The target was the addiction module antidote protein from Gammaproteobacteria.

Target sequence: MTKVNAKRVNEITGDYEAWLISHLKNKKAALAHLQVALDEYQQDGDREAFMLSLRHVAIAQGGIAHLANETHLNRENLYRLLSGKGNPTLETLTTILRGMGMRIKLAVA

Starting antibody Fv, with heavy chain (HC) and light chain (LC) each numbered sequentially: VH: QVQLVQSGAEVKKPGASVKVSCKAFGYSFAINRLHWVRQAPGQGLEWVGWIYPLDGDTRYAQKFQGRVTMTRDTSISTAYMELSRLRSDDTAVYYCARNRGSLGPRFHSWGQGTMVTVSS VL: DIQMTQSPSSVSASVGDRVTIACQASQYISNYLNWYQQRPGKAPQLLIYAASSLQSGVPSRFSGSGSGTDFTLTINSLQPEDFATYYCQQDFNFSLTFGGGTKLEIK

In silico complex, binder last:
């Protein structure tokens, strides 16, 4: 009971998450994953699902600590933001995406 | 809106194979895992396996290893489950179910089900 | 190969009643437990995920509780549309398993 705290419970997803992260190491797969997650967010408003997807891609693309270094964001704040409960500013979201070599493009709905 | 549309009912003899299709609408097929779950008449739900459409990776329940093959055609957003060497106890409704890409295996959307009847 | 045991296998109740359905895992699964409702002739529908989180669009009379090995689905003030079969399902590992189901019938 006491060995698992809230932060570790959110990170412990068993075999499924490990499998997903391994597949998201490919940059094209990571981009496709995030694009779909953003599209789904626009349909249903589920920010937590989108932020979890961003977390998985960030882990797969070098790790959250690496991303913090690339973006000059505070590591602890980035971990908290990517826990699925964060609501980043537009500036923060674009900074994170740029740190992973990605950018936002608009399309006709 | 998300929709999964499955192929029609099948009647097969023991020893034959069946291939059930599941066409996806209203979401990106490639990154959402698609599971197959079956239900024999009057019985509970049984997980058969899953496919990750992006690269075709699969996981099967041990009971079905060697008899089931899951495939997909991403160009038409369609997944397939083929079950070989059919027996009468394979008679069931076979459902496809969507597992959202960022979430653990839980199923927000289900196909309508495909009845597969195996009888002599 | 985590066994999921549901009890009771069936229950008769009246509109307005409170019903509790139990699900027990053969090993520790933390909160990796989902609940589904299946009406006759229909595909299952997700009610509860992560043991206690209510799926969007599900009425608040449904609630889930438990952690570890013992889990409960509670339906407060039964409505006519709640007469269905209920399944628990663990997603702790890749070998997904469902409980045997609990048929809720009108008295």

All structures and binding effects described here were predicted by computation, not measured.

Round 1 tested HC R33K, at a CDR-H1 arginine that hydrogen-bonded to target Y16 and lay against Y16 and W19. The variant was dropped, as it was predicted to bind worse than the starting design, which served as the reference. It could not be placed reliably on the target. Lysine keeps the charge, so arginine's flat, hydrogen-bonding guanidinium group may have been what mattered.

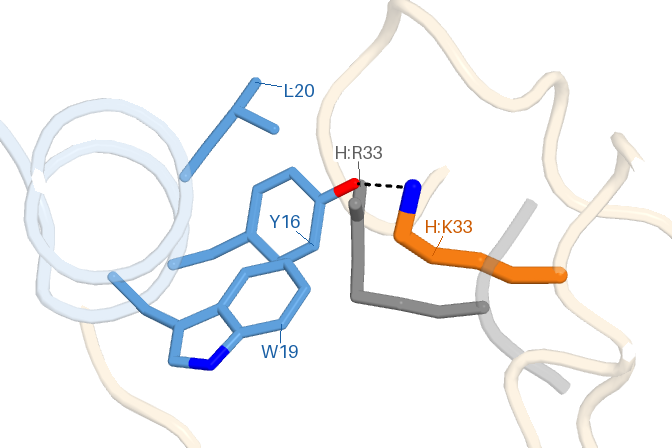
HC R33K with target Y16, W19 and L20, showing the old side chain in gray, the new in orange and target residues in blue. The close-ups each come from a single predicted structure, whose polar contacts are dashed; some don't hold up in repeat predictions, and the text doesn't count them.

Round 2 made HC Y52I in CDR-H2, where the tyrosine rested on target W19 and H23. With this mutation in the binder, predicted affinity fell. The bound arrangement was uncertain, but a branched aliphatic side chain is plausibly a poor substitute for a ring beside aromatic partners.

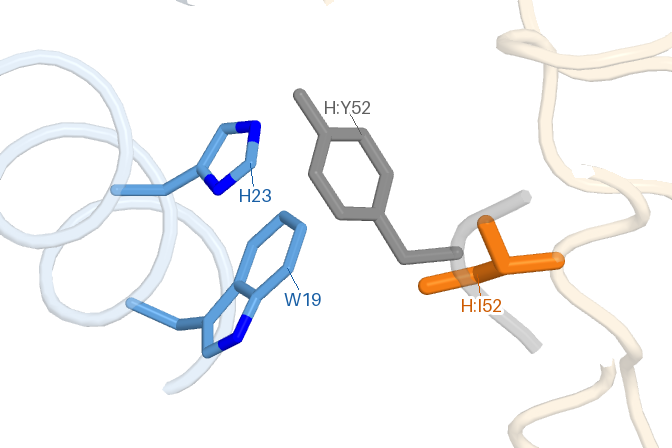
HC Y52I with target W19 and H23.

Round 3 paired HC I31W with LC Y32S. The isoleucine touched target A32, H33 and V36, while the tyrosine met target T13 and hydrogen-bonded to the I12 backbone. The pair kept predicted affinity near the reference level and was not adopted. The tryptophan retained target A32 and V36, and the serine had no stable partner. New contacts, from LC Y49 to target E48 and LC F92 to target T13, may have offset the losses.

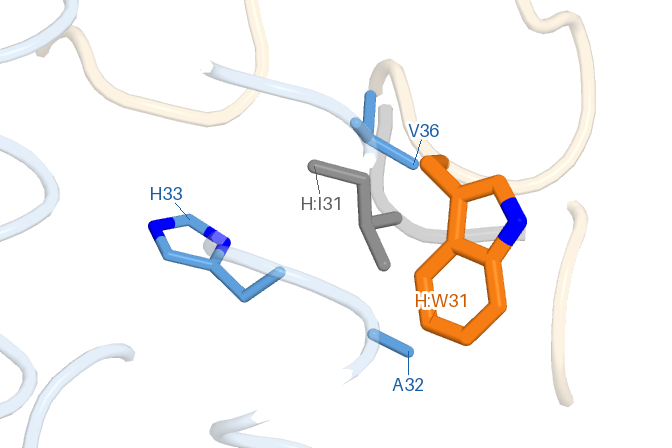
HC I31W with target A32, H33 and V36.

Round 4 tried HC D57N/P105F. The aspartate hydrogen-bonded to target W19, and the CDR-H3 proline sat against target Y16. This variant was discarded, with far worse predicted binding. No dependable model of the complex emerged, and this round could not apportion the damage between the mutations.

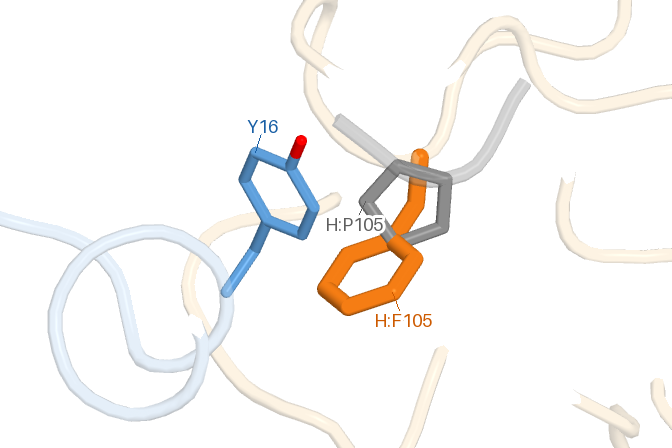
HC P105F with target Y16.

In round 5, HC L54G removed a CDR-H2 side chain that leaned on target A29. Once glycine was in place, computed affinity fell. The A29 contact disappeared, HC I31 left target H33, and HC Y52 replaced HC D55 as the hydrogen-bond partner of target H23. Glycine's flexibility may have unsettled the loop.

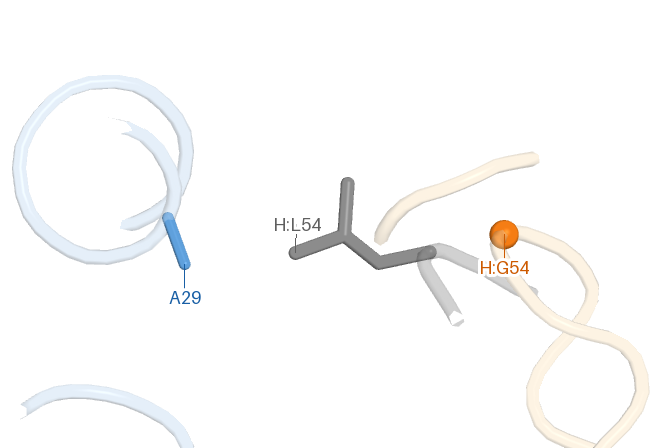
HC L54G with target A29.

Round 6 combined HC S102V with LC F94H. The serine hydrogen-bonded to target S53 and the A49 backbone, and the phenylalanine covered target D15, Y16 and W19. Relative to the reference, the pair lowered predicted affinity. The model was too uncertain to show new contacts. Losing either the hydroxyl or the nonpolar ring could have been responsible.

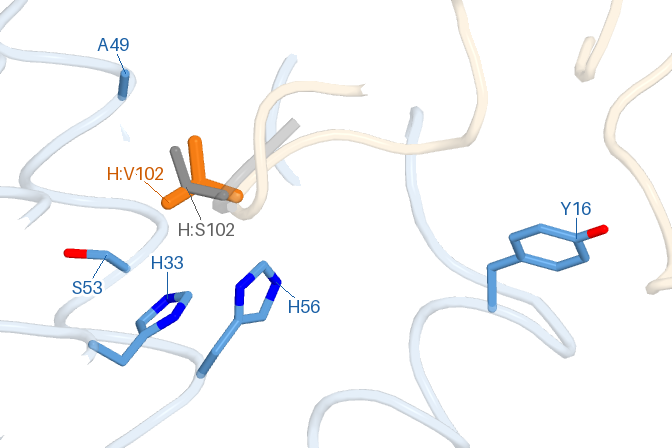
HC S102V with target Y16, H33, A49, S53 and H56.

Round 7 returned to the leucine beside target A29 with HC L54V. The variant brought no clear predicted gain or loss, so the reference stood. Like glycine, valine made no lasting target contact. The A29 contact therefore seemed dispensable, and glycine's cost more likely came from its effect on the loop.

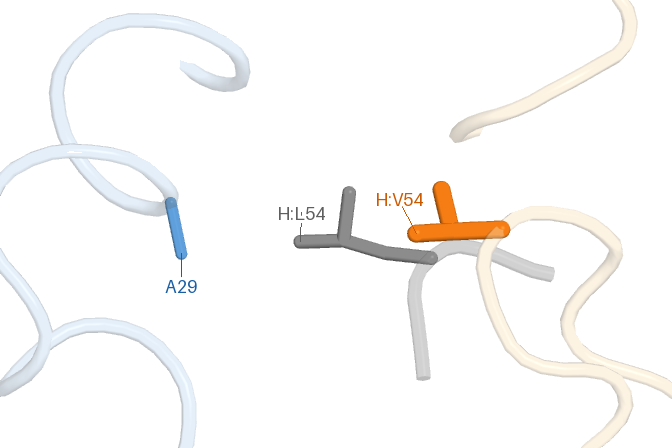
HC L54V with target A29.

Round 8 joined HC G101L in CDR-H3 to LC N93T in CDR-L3. The glycine's backbone hydrogen-bonded to target Y16, and the asparagine grazed target D15. With both mutations in, predicted affinity rose sharply, and this design became the reference. The leucine nestled against target W19, L20 and H33, whereas the threonine only brushed D15 and Y16. Burying that largely hydrophobic patch is the likelier explanation, although neither mutation was tested alone.

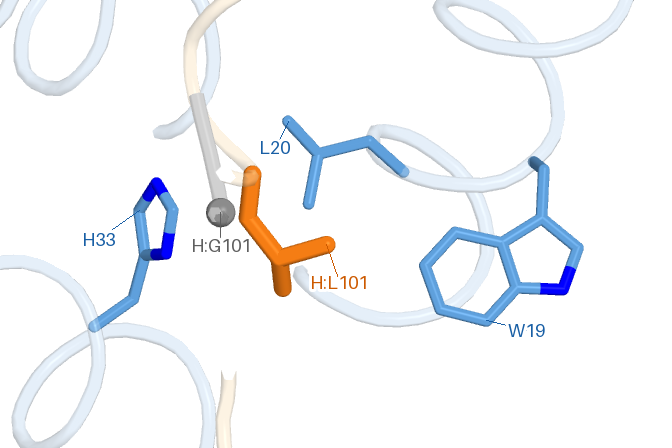
HC G101L with target W19, L20 and H33.

Round 9 tested HC Y27T/R100H. The tyrosine skimmed target E40 and Q43, while the arginine formed salt bridges with target E40, D44 and D46 and touched A49. Against the new reference, the pair greatly lowered predicted affinity. The histidine offered only a hydrogen bond to E40, and the threonine hardly reached Q43. Shorter and mostly neutral, histidine probably could not serve the acidic cluster, though Y27T may have contributed.

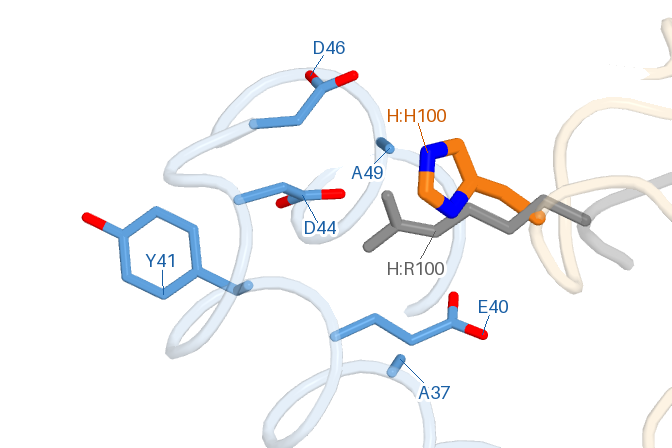
HC R100H with target residues including E40, D44, D46 and A49.

Round 10 made HC L103Y, at a CDR-H3 leucine that contacted target A49. This variant was a keeper, predicted to bind better, and became the reference. The tyrosine spread across target D46, E48, A49 and L52 and hydrogen-bonded to D46 and the A49 backbone. A broad ring with a polar tip seemed to suit this partly nonpolar, partly acidic surface.

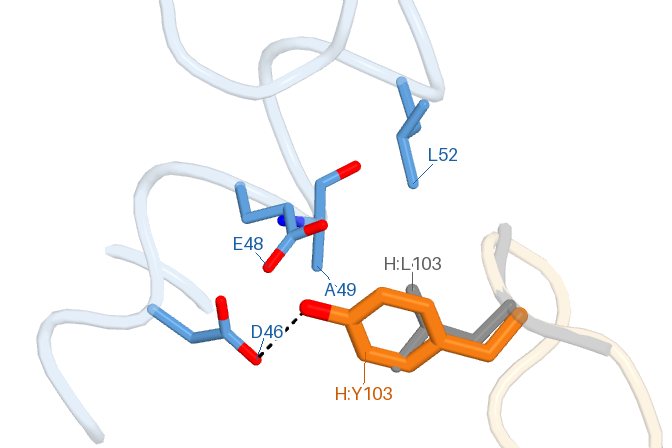
HC L103Y with target D46, E48, A49 and L52.

Round 11 tried HC R33F, where the arginine still lay against target Y16 and W19. When phenylalanine went in, predicted affinity fell. The ring touched the same residues, but HC H35 and W50 lost their hold on target Y16. Since lysine had also fared worse, arginine's particular shape and polarity probably fitted this crowded spot better than charge or a flat surface alone.

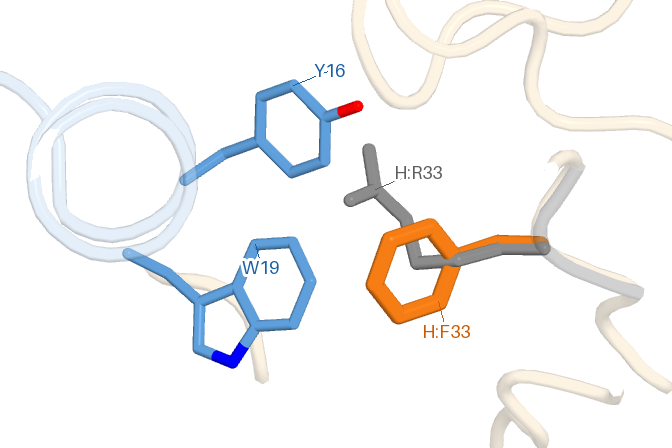
HC R33F with target Y16 and W19.

In round 12, HC Y52F took the hydroxyl off a ring resting on target W19. The mutation left computed affinity at about the reference level and was not carried forward. Phenylalanine contacted target W19 and H23. Read alongside the earlier isoleucine result, this suggested that the ring mattered and the hydroxyl added little.

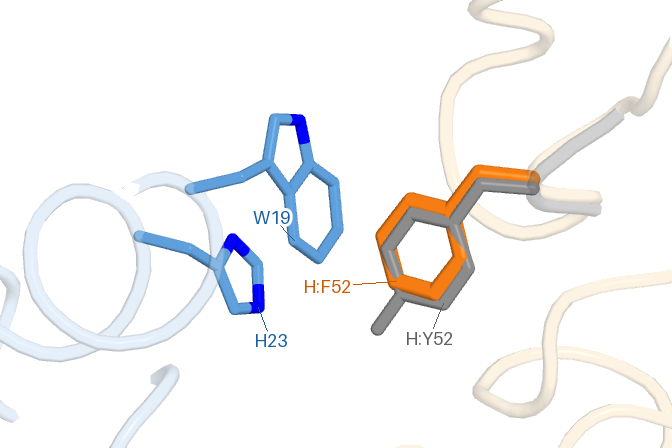
HC Y52F with target W19 and H23.

Round 13 introduced HC L101S/P105L. The leucine sat among target W19, L20 and H33, and the proline against Y16. The variant was rejected, with much weaker predicted binding. Serine exchanged the leucine's packing for hydrogen bonds to target Y16 and E40. HC L105 still met target Y16, but HC H35 lost its contact there and HC W50 its hydrogen bond. Lost hydrophobic burial, crowding, or both could explain the result.

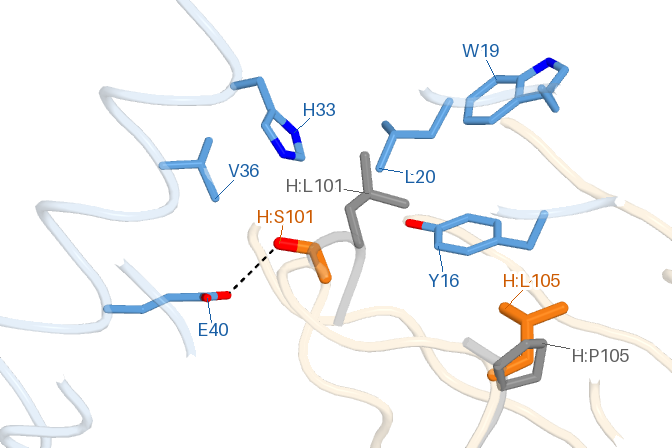
HC L101S/P105L with target Y16, W19, L20, H33, V36 and E40.

Round 14 tested HC P105F alone, again replacing the proline next to target Y16. With this single mutation, predicted affinity fell steeply. Phenylalanine reached Y16, but HC H35 and W50 no longer did. A bulky side chain here apparently disrupted the packing around the target's ring, which may also have contributed in rounds 4 and 13.

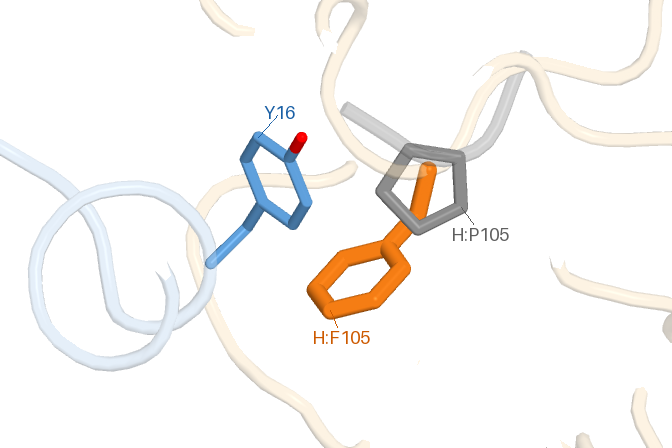
HC P105F with target Y16.

Round 15 made HC I31H, at a CDR-H1 isoleucine that now touched only target V36. Compared with the reference, the mutation raised predicted affinity, and the variant took over as the reference. Histidine also lay against V36 and found no new partner, so the contacts did not explain the gain.

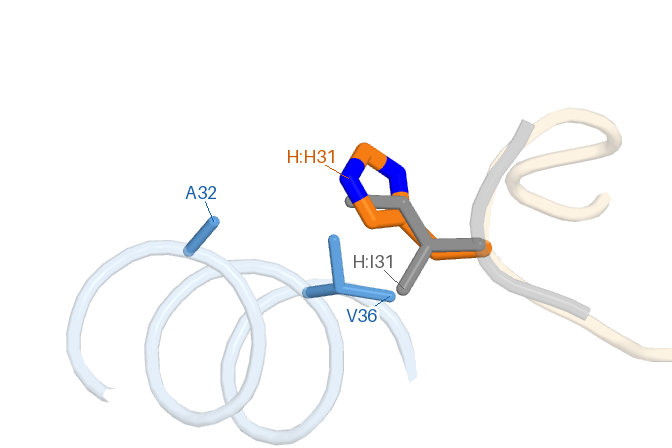
HC I31H with target A32 and V36.

Round 16 tried LC F92Y/F94R in CDR-L3. LC F92 contacted target I12 and G14 and shared a backbone hydrogen bond with D15. LC F94 covered target D15, Y16 and W19, its backbone bonding to D15 and Y16. The variant was dropped for weaker predicted binding. The tyrosine shifted to target T13, the arginine kept its position's packing partners, and those backbone bonds vanished. Either mutation may have displaced the loop.

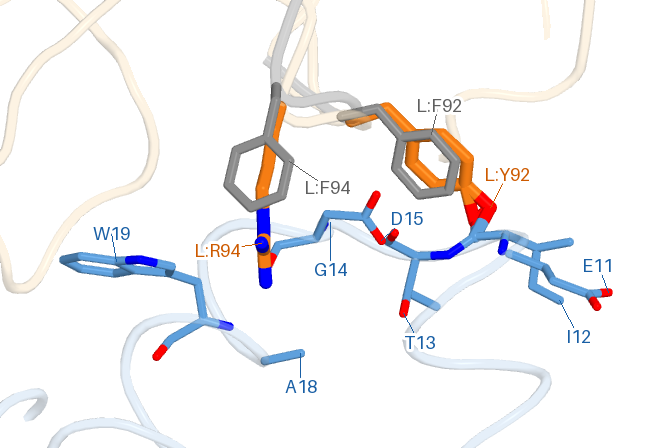
LC F92Y/F94R with target residues including I12, T13, G14, D15 and W19.

Round 17 tested LC T93I/F94P, changing the threonine that brushed target D15 and Y16 and the phenylalanine spanning D15, Y16 and W19. With these in the binder, computed affinity declined. Isoleucine only grazed Y16, while proline kept the D15 contact and a backbone bond to Y16 but no longer packed against Y16 or W19. CDR-L1 also lost contacts with target I12 and G14. The missing aromatic ring is a plausible cause, but was not isolated.

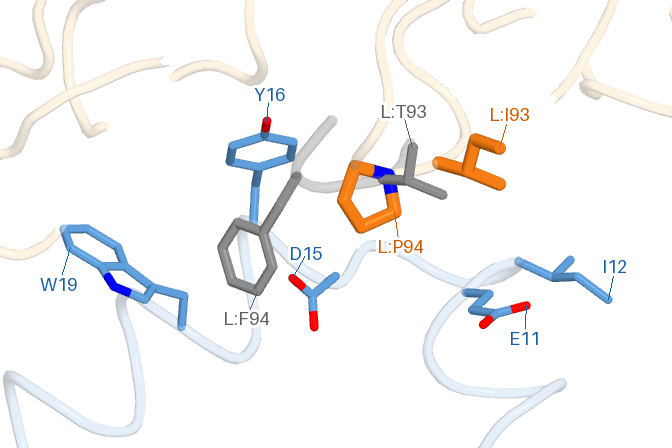
LC T93I/F94P with target E11, I12, D15, Y16 and W19.

Round 18 made LC L96Y, at a CDR-L3 leucine that abutted target Y16. With the reference as the baseline, the mutation sharply lowered predicted affinity. The tyrosine engaged target D15 instead, and HC W50 lost its packing and hydrogen bond with target Y16. The larger ring probably distorted the pocket around Y16, outweighing a new salt bridge between HC R59 and target D15.

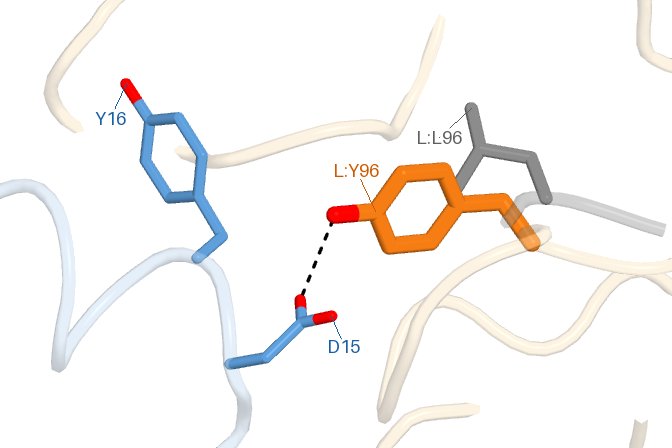
LC L96Y with target D15 and Y16.

The best design was the reference set in round 15. It carried HC I31H/G101L/L103Y and LC N93T, had a confidently modelled interface, and was predicted to bind far better than the start.

Final sequence: VH: QVQLVQSGAEVKKPGASVKVSCKAFGYSFAHNRLHWVRQAPGQGLEWVGWIYPLDGDTRYAQKFQGRVTMTRDTSISTAYMELSRLRSDDTAVYYCARNRLSYGPRFHSWGQGTMVTVSS VL: DIQMTQSPSSVSASVGDRVTIACQASQYISNYLNWYQQRPGKAPQLLIYAASSLQSGVPSRFSGSGSGTDFTLTINSLQPEDFATYYCQQDFTFSLTFGGGTKLEIK

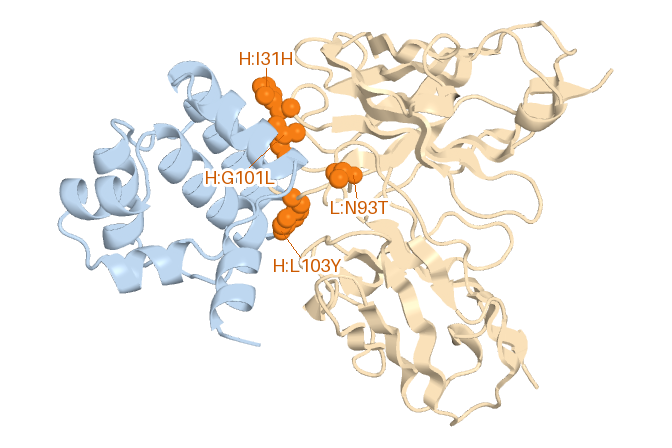
The whole final complex, with the target in pale blue, the binder in pale orange and the side chains that differ from the start as orange spheres.

Overall, the predictions favored a binder that closely enclosed target Y16 and W19, using arginine at HC 33, tryptophan at HC 50, an aromatic ring at HC 52, compact proline at HC 105 and leucine at LC 96. They also favored keeping the phenylalanines at LC 92 and 94, although these were changed only in paired mutations.

In CDR-H3, they favored matching each patch's chemistry. That meant a hydrophobic leucine at HC 101 for target W19, L20 and H33, and a long, positive arginine at HC 100 for target E40, D44 and D46, both again inferred from pairs. HC R98 and N32 also held target E40. Tyrosine at HC 103, reaching across target D46, E48, A49 and L52, improved predicted binding by itself, as did histidine at HC 31 for less evident reasons.

The predictions argued against glycine at HC 54, lysine or phenylalanine at HC 33, and giving up the ring at HC 52 or, probably, the charge at HC 100. Among single mutations, the costliest put larger rings at HC 105 or LC 96, where the new side chains still touched the target but their neighbors lost their grip on target Y16.